The target is a Peptidase S24/S26A/S26B/S26C domain-containing protein from Alphaproteobacteria.

Target sequence: MSVSPFPSRSWAFEFCCGFPSPADDWIEDAIDVSRLVVTNPAATFLWRASGDCMTPTILDGDYLVCDRSLAPVSGEVVVAVVDGEPTVKRLTYVAGRPALSHDNPRALPFTPDPQSEISIWGVVAWSLRAHRPNR

Starting nanobody, numbered sequentially: QVQLVESGGGLVQAGGSLRLSCAASGFTFENSLFRWYRQAPGKEREWVAAIMDDESNTYYADSVKGRFTISRDNAKNTVYLQMNSLKPEDTAVYYCNVFVFEPLRLPQQYWGQGTQVTVSA

Modelled complex:
Amino acid sequence: MSVSPFPSRSWAFEFCCGFPSPADDWIEDAIDVSRLVVTNPAATFLWRASGDCMTPTILDGDYLVCDRSLAPVSGEVVVAVVDGEPTVKRLTYVAGRPALSHDNPRALPFTPDPQSEISIWGVVAWSLRAHRPNR
Amino acid sequence: QVQLVESGGGLVQAGGSLRLSCAASGFTFENSLFRWYRQAPGKEREWVAAIMDDESNTYYADSVKGRFTISRDNAKNTVYLQMNSLKPEDTAVYYCNVFVFEPLRLPQQYWGQGTQVTVSA
Repeated sequence: MSVSPFPSRSWAFEFCCGFPSPADDWIEDAIDVSRLVVTNPAATFLWRASGDCMTPTILDGDYLVCDRSLAPVSGEVVVAVVDGEPTVKRLTYVAGRPALSHDNPRALPFTPDPQSEISIWGVVAWSLRAHRPNR
Repeated sequence: QVQLVESGGGLVQAGGSLRLSCAASGFTFENSLFRWYRQAPGKEREWVAAIMDDESNTYYADSVKGRFTISRDNAKNTVYLQMNSLKPEDTAVYYCNVFVFEPLRLPQQYWGQGTQVTVSA
């Protein structure tokens, strides 16, 4: 019983071929979704994404699970405060200094004023997307 | 019930000083991001300053850096905006704003009613 329904390889091929049969690979342990996405409840906060700057990683209306107890790591998605305004960006380190960017290749580059004040508020550990909105 | 009440506005000569207060109630003052905005007649509302729940994380618009200081007194549930070296272009209604963060909840945003600041030449 070792096969995950969502391996780390290309999903397009496996998705078109279906899923493993539950009858053959039944896993007895139920997954509690809240325990899956919330590691530190006292430091975990929800956000609702707006706009398209992080498309396709995060879409307008997605819920974000943001953990303030995590130290940010290069390549992660964060909630940042830019000139007092919370926003969602991709964090990278360039020459040891933090840099923020949009994931949307069609969005204008994130080029804050050199005088802009930026801090990392928390790490976005999960995004949750409803496929049936308003239900 | 969350309430934000601004005070301390008024008429002042250019070069003078004012201290605005924003008294907050109805939420846990910790885990909040306070901001000051201002809106002059015929203009869009503009951000002025912000302070995180960590008092050392303060942010300022370029137009006010070095002249304005945001601070918070958690014991009094109050945020301040000390405005020095005031200029006629600082004339506006000043609004207190807060994002309130609670674990496992969406943030909630609240606005005060505003306080008028008028700086005469």

All structures and binding outcomes described here were computational predictions, and none was measured.

The first mutant combined E55G in CDR2 with R105A and P107A in CDR3. It was expected to be a stronger binder than the starting design and became the incumbent. Position 55 had no steady contact before or after, and 105 kept its backbone hydrogen bond to target L46. A107 lay against target W47 as proline had, but added a backbone bond to L46, plausibly because alanine has the amide hydrogen that proline lacks. No swap could be credited alone.

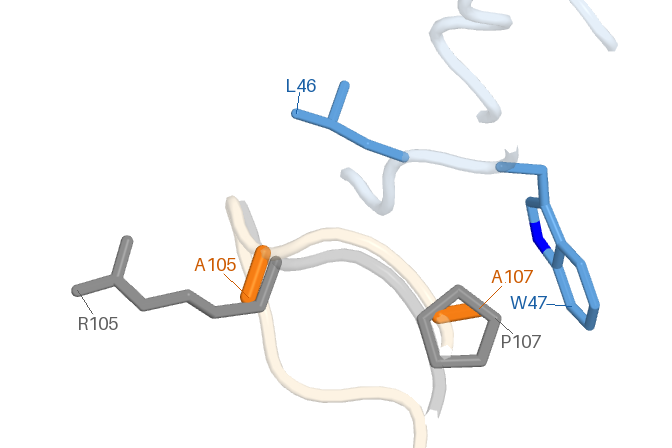
P107A and R105A beside target L46 and W47, with old side chains gray, new ones orange and target residues blue. In every panel, a dashed line is a polar contact in that particular model; the text goes by what most predictions agree on, which may be fewer bonds.

A107Y was expected to give a weaker binder than the incumbent. Tyrosine kept both the bond to target L46 and the contact with W47. That tryptophan, however, now met binder F101 instead of F99, suggesting that the added ring disturbed its neighbours.

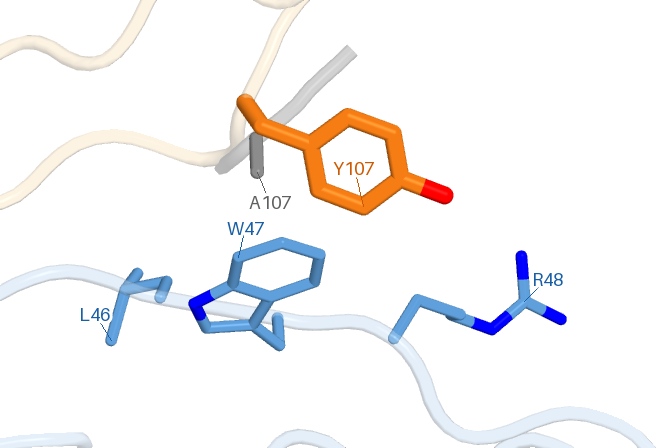
A107Y with target L46, W47 and R48.

With A107L, the expectation was a much weaker binder. Leucine made the same contacts as alanine, so these did not explain the loss. The position seemed to suit alanine, though size alone could not account for leucine faring worse than tyrosine.

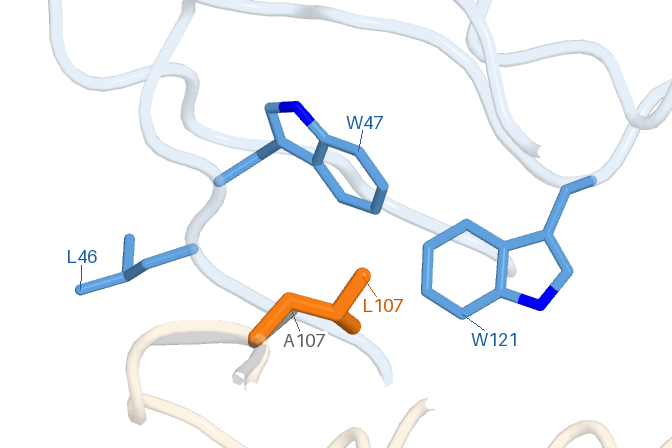
A107L with target L46, W47 and W121.

The CDR3 swap L104G was expected to produce a weaker binder. The backbone bond to target T44 survived, but leucine's packing against V38, P41 and T44 disappeared. Leaving this largely nonpolar patch uncovered was the likely cost.

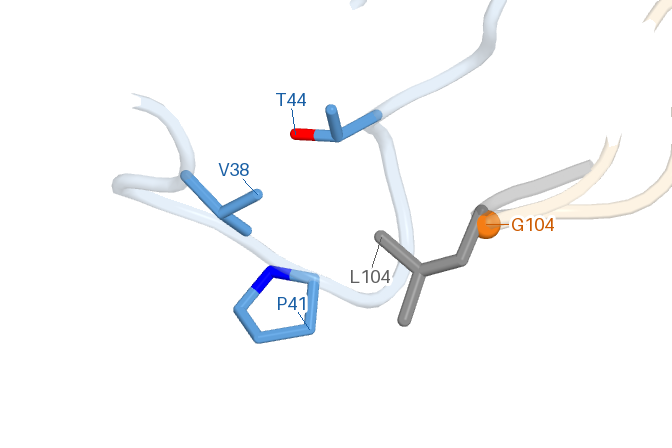
L104G with target V38, P41 and T44.

L106K, further along the loop, was also expected to be a weaker binder. Leucine had nestled against target L46, W47, R48 and Y63. Lysine retained only Y63 and brought a positive charge close to R48, probably adding repulsion to the lost packing.

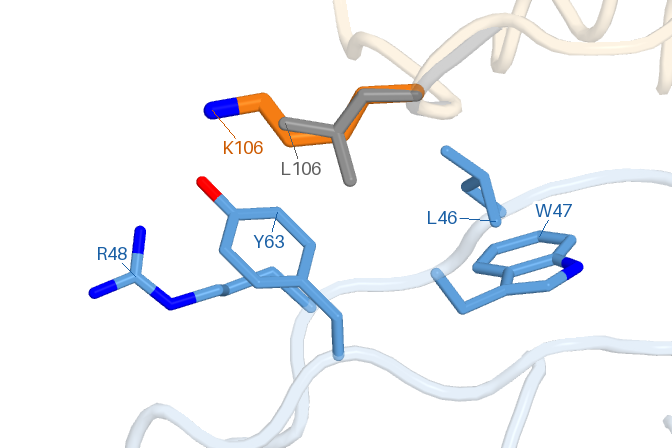
L106K with target L46, W47, R48 and Y63.

Pairing F99W with Q108E in CDR3 was expected to make a stronger binder, and this mutant took over as the incumbent. W99 touched target W47 and P86, as phenylalanine had, while position 108 had no steady partner in either form. The broader ring may have covered those residues better, but the two swaps were never separated.

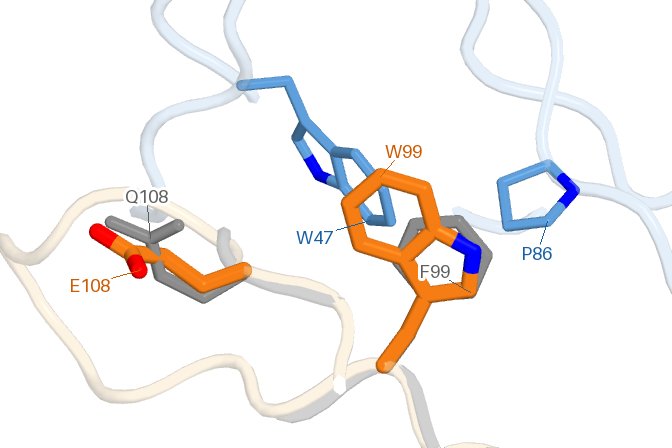
F99W and Q108E, with target W47 and P86.

A105R restored the original arginine and was expected to be about as strong a binder as the incumbent, which stayed in place. Either residue bonded to target L46 through its backbone. This indifference to the side chain suggested that R105A had contributed little to the earlier gain.

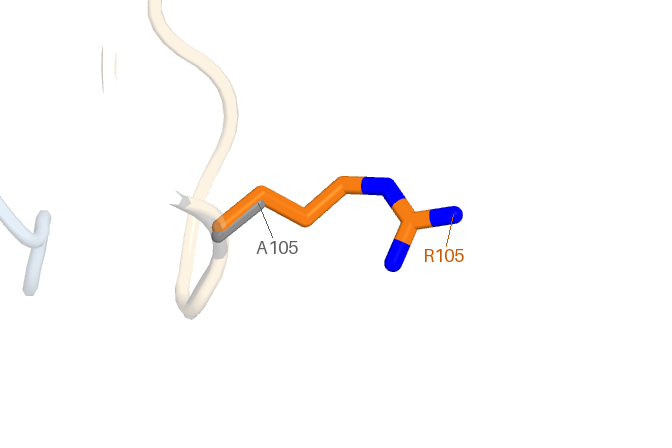
A105R, with no target residue near enough to be drawn.

A mutant carrying E102R and L104W in CDR3 was expected to be a weaker binder. Position 102 only grazed the target with either charge. W104 kept the backbone bond to target T44 and spread over S34, V37, V38, T44, L46 and V65, while losing P41. The wider footprint brought no net benefit, although either swap could have caused the decline.

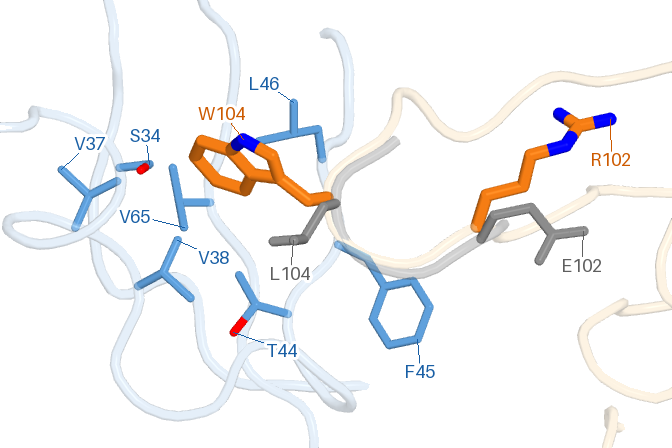
L104W and E102R with target S34, V37, V38, T44, F45, L46 and V65.

Combining L104W, L106I and A107P was expected to yield a much weaker binder. This time W104 rested only on target V38 and T44. I106 held L46 and Y63 but lost W47 and R48, and proline at 107 gave up the backbone bond to L46. Three nearby anchors had eroded together, so their shares of the loss were unknown.

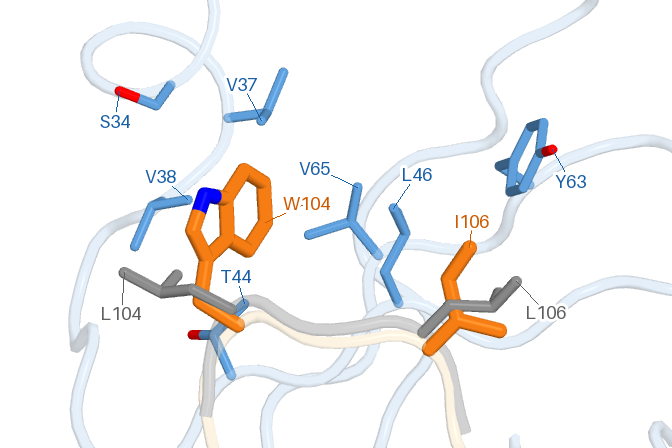
L104W and L106I with target S34, V37, V38, T44, L46, Y63 and V65.

L33E in CDR1, Y59H in CDR2 and P103V in CDR3 were together expected to make a much weaker binder. E33 traded leucine's packing on target V81 and P86 for a hydrogen bond to W121. H59 touched and bonded to target E117, but lacked tyrosine's contacts with V81 and G84 and its bond to S119. V103 preserved proline's contacts with target A42 and F45. Binder R35 also lost its salt bridge to target E85, and binder A50 and M52 lost packing. The new polar bonds apparently could not repay these losses.

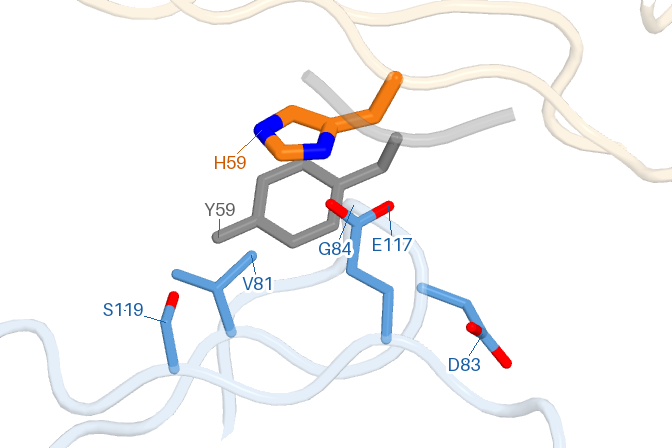
Y59H with target V81, D83, G84, E117 and S119.

For D53E in CDR2, the expectation was a binder of essentially unchanged strength, and the incumbent was kept. Both acids formed a salt bridge with target R68, whose flexible side chain presumably accommodated the extra methylene.

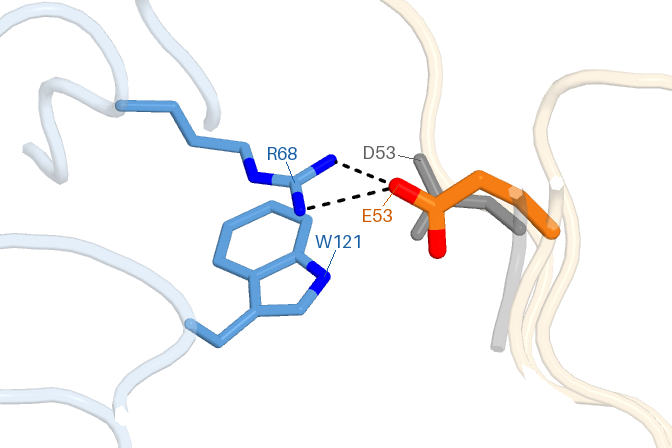
D53E with target R68 and W121.

The mutant with Y59I, W99Y and L106R was expected to be a much weaker binder. Of tyrosine's partners on the target, I59 retained only E117. Y99 kept target W47 and P86 and added a hydrogen bond to E85. R106 touched and bonded to target Y63 but, like lysine, abandoned the rest of leucine's packing and put a positive charge beside R48. The changes at 59 and 106 were the likelier causes, though neither was isolated.

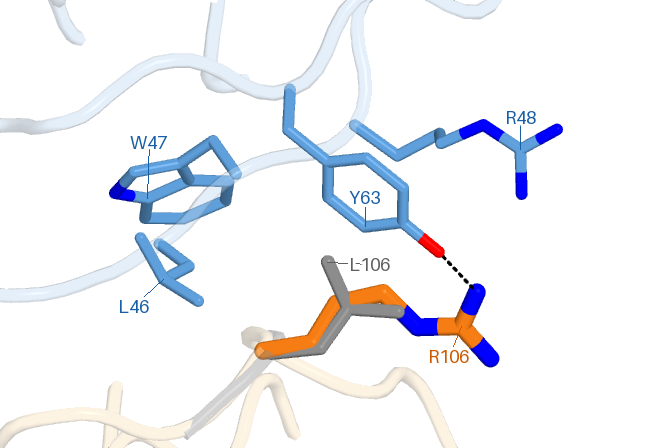
L106R with target L46, W47, R48 and Y63.

On its own, R35H in CDR1 was expected to give a much weaker binder. Histidine still bonded to the backbone of target G84 and lay against it, but the salt bridge to E85 was gone. Shorter and mostly neutral, it probably lacked the reach and charge that this acid called for.

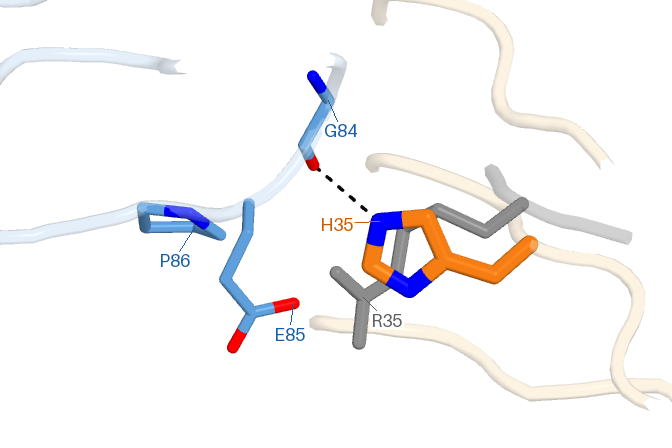
R35H with target G84, E85 and P86.

A much weaker binder was also expected from M52Y in CDR2. Methionine had pressed against target V81, whereas tyrosine only brushed V81 and S119. Binder Y59 lost V81 and its bond to S119, and binder A50 lost target G84. The rigid ring seemed to unsettle a cluster into which flexible methionine had fitted.

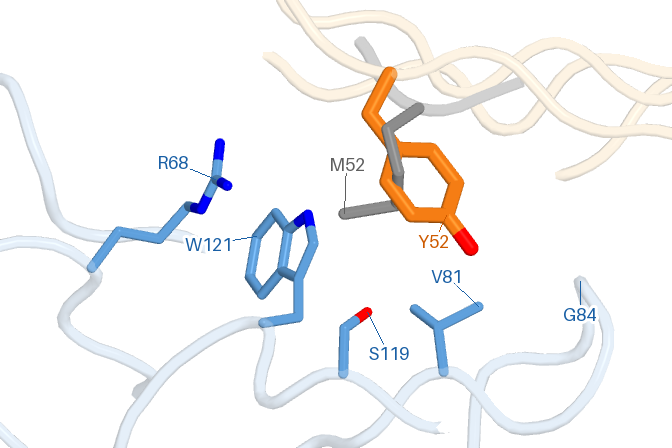
M52Y with target R68, V81, G84, S119 and W121.

N57T, in the same loop, was expected to be a stronger binder and became the incumbent. Asparagine had merely skimmed target S119, while threonine settled against E117. Its compact, branched side chain probably turned a loose edge position into useful packing.

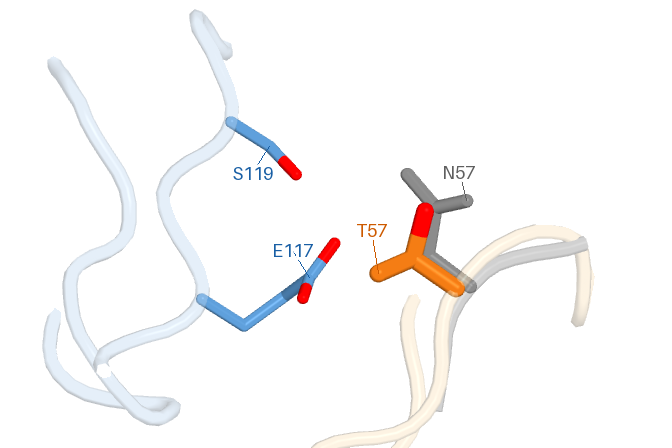
N57T with target E117 and S119.

L33M was expected to be a weaker binder than this new incumbent. Methionine kept target V81 and P86 and reached W121, and binder Y37 gained a hydrogen bond to target E85. These contacts did not explain the decline, although leucine's shape may have fitted more snugly.

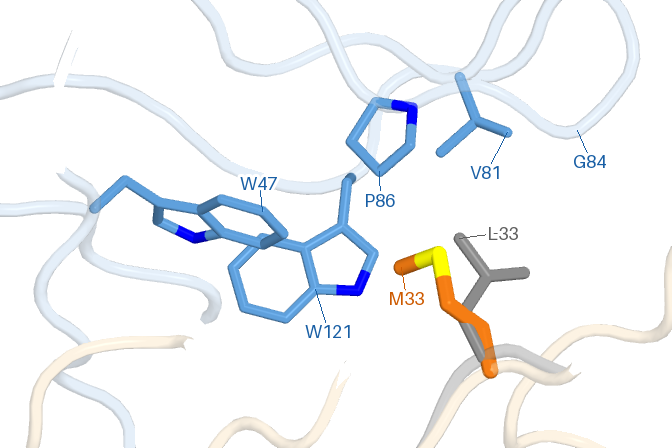
L33M with target W47, V81, G84, P86 and W121.

Swapping two leucines, through L33I and L104F, was expected to produce a much weaker binder. I33 made only glancing contact with target V81, G84, P86 and W121. F104 kept the backbone bond to target T44 but packed against V38 alone, losing its hold on P41 and T44. Both replacements were hydrophobic, so poorer shape matching at one or both sites was the likely cause.

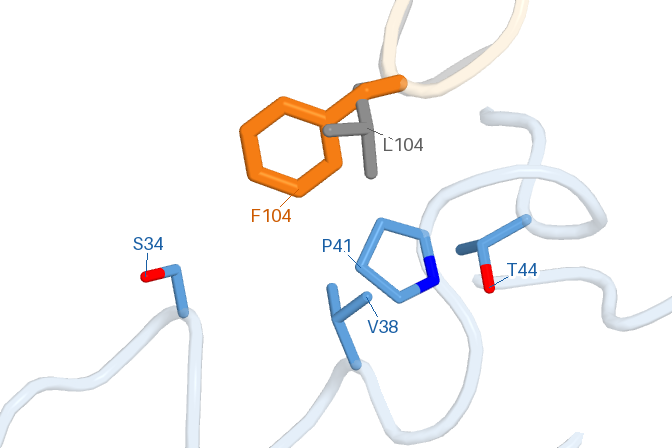
L104F with target S34, V38, P41 and T44.

The best design overall was the incumbent established by N57T, which also carried E55G, F99W, R105A, P107A and Q108E. It was expected to be a much stronger binder than the start, and its interface was predicted with confidence.

Final nanobody: QVQLVESGGGLVQAGGSLRLSCAASGFTFENSLFRWYRQAPGKEREWVAAIMDDGSTTYYADSVKGRFTISRDNAKNTVYLQMNSLKPEDTAVYYCNVWVFEPLALAEQYWGQGTQVTVSA

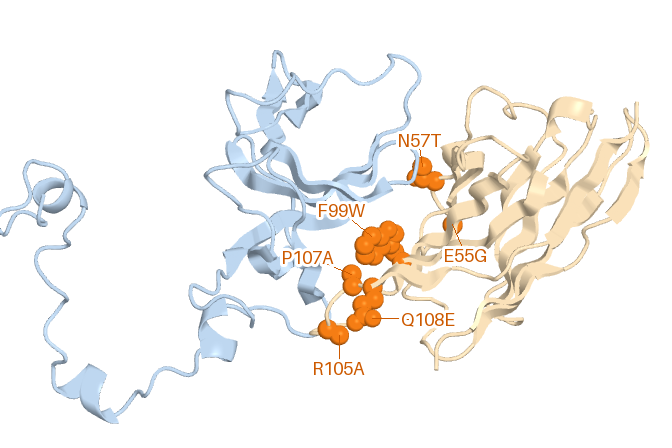
The whole final complex, with the target pale blue, the binder pale orange and side chains that differ from the start as orange spheres.

For this target, the predictions favored a CDR3 whose backbone bonded to target T44 and L46 through binder positions 104, 105 and 107. Leucine was preferred at 104, over target V38, P41 and T44, and at 106, among L46, W47, R48 and Y63. Alanine suited 107, while 105 accepted alanine or arginine. Aromatic rings covered the neighbouring surface, with binder W99 on target W47 and P86, and binder F101 on target F45 and W121.

Around target V81, the favored binder residues were L33, flexible M52 and Y59, which also bonded to target S119. Threonine at 57 added packing against target E117. Charged residues did well where they met a partner, with arginine at 35 for target E85 and either acid at 53 for target R68.

The predictions argued against a positive charge at 106, proline or bulky residues at 107, glycine or aromatic rings at 104, tyrosine at 52 and loss of the salt bridge at 35, though some of these were seen only in combination. Extra contacts were no assurance of a better design, and even conservative replacements of the interface leucines appeared in mutants expected to be weaker binders.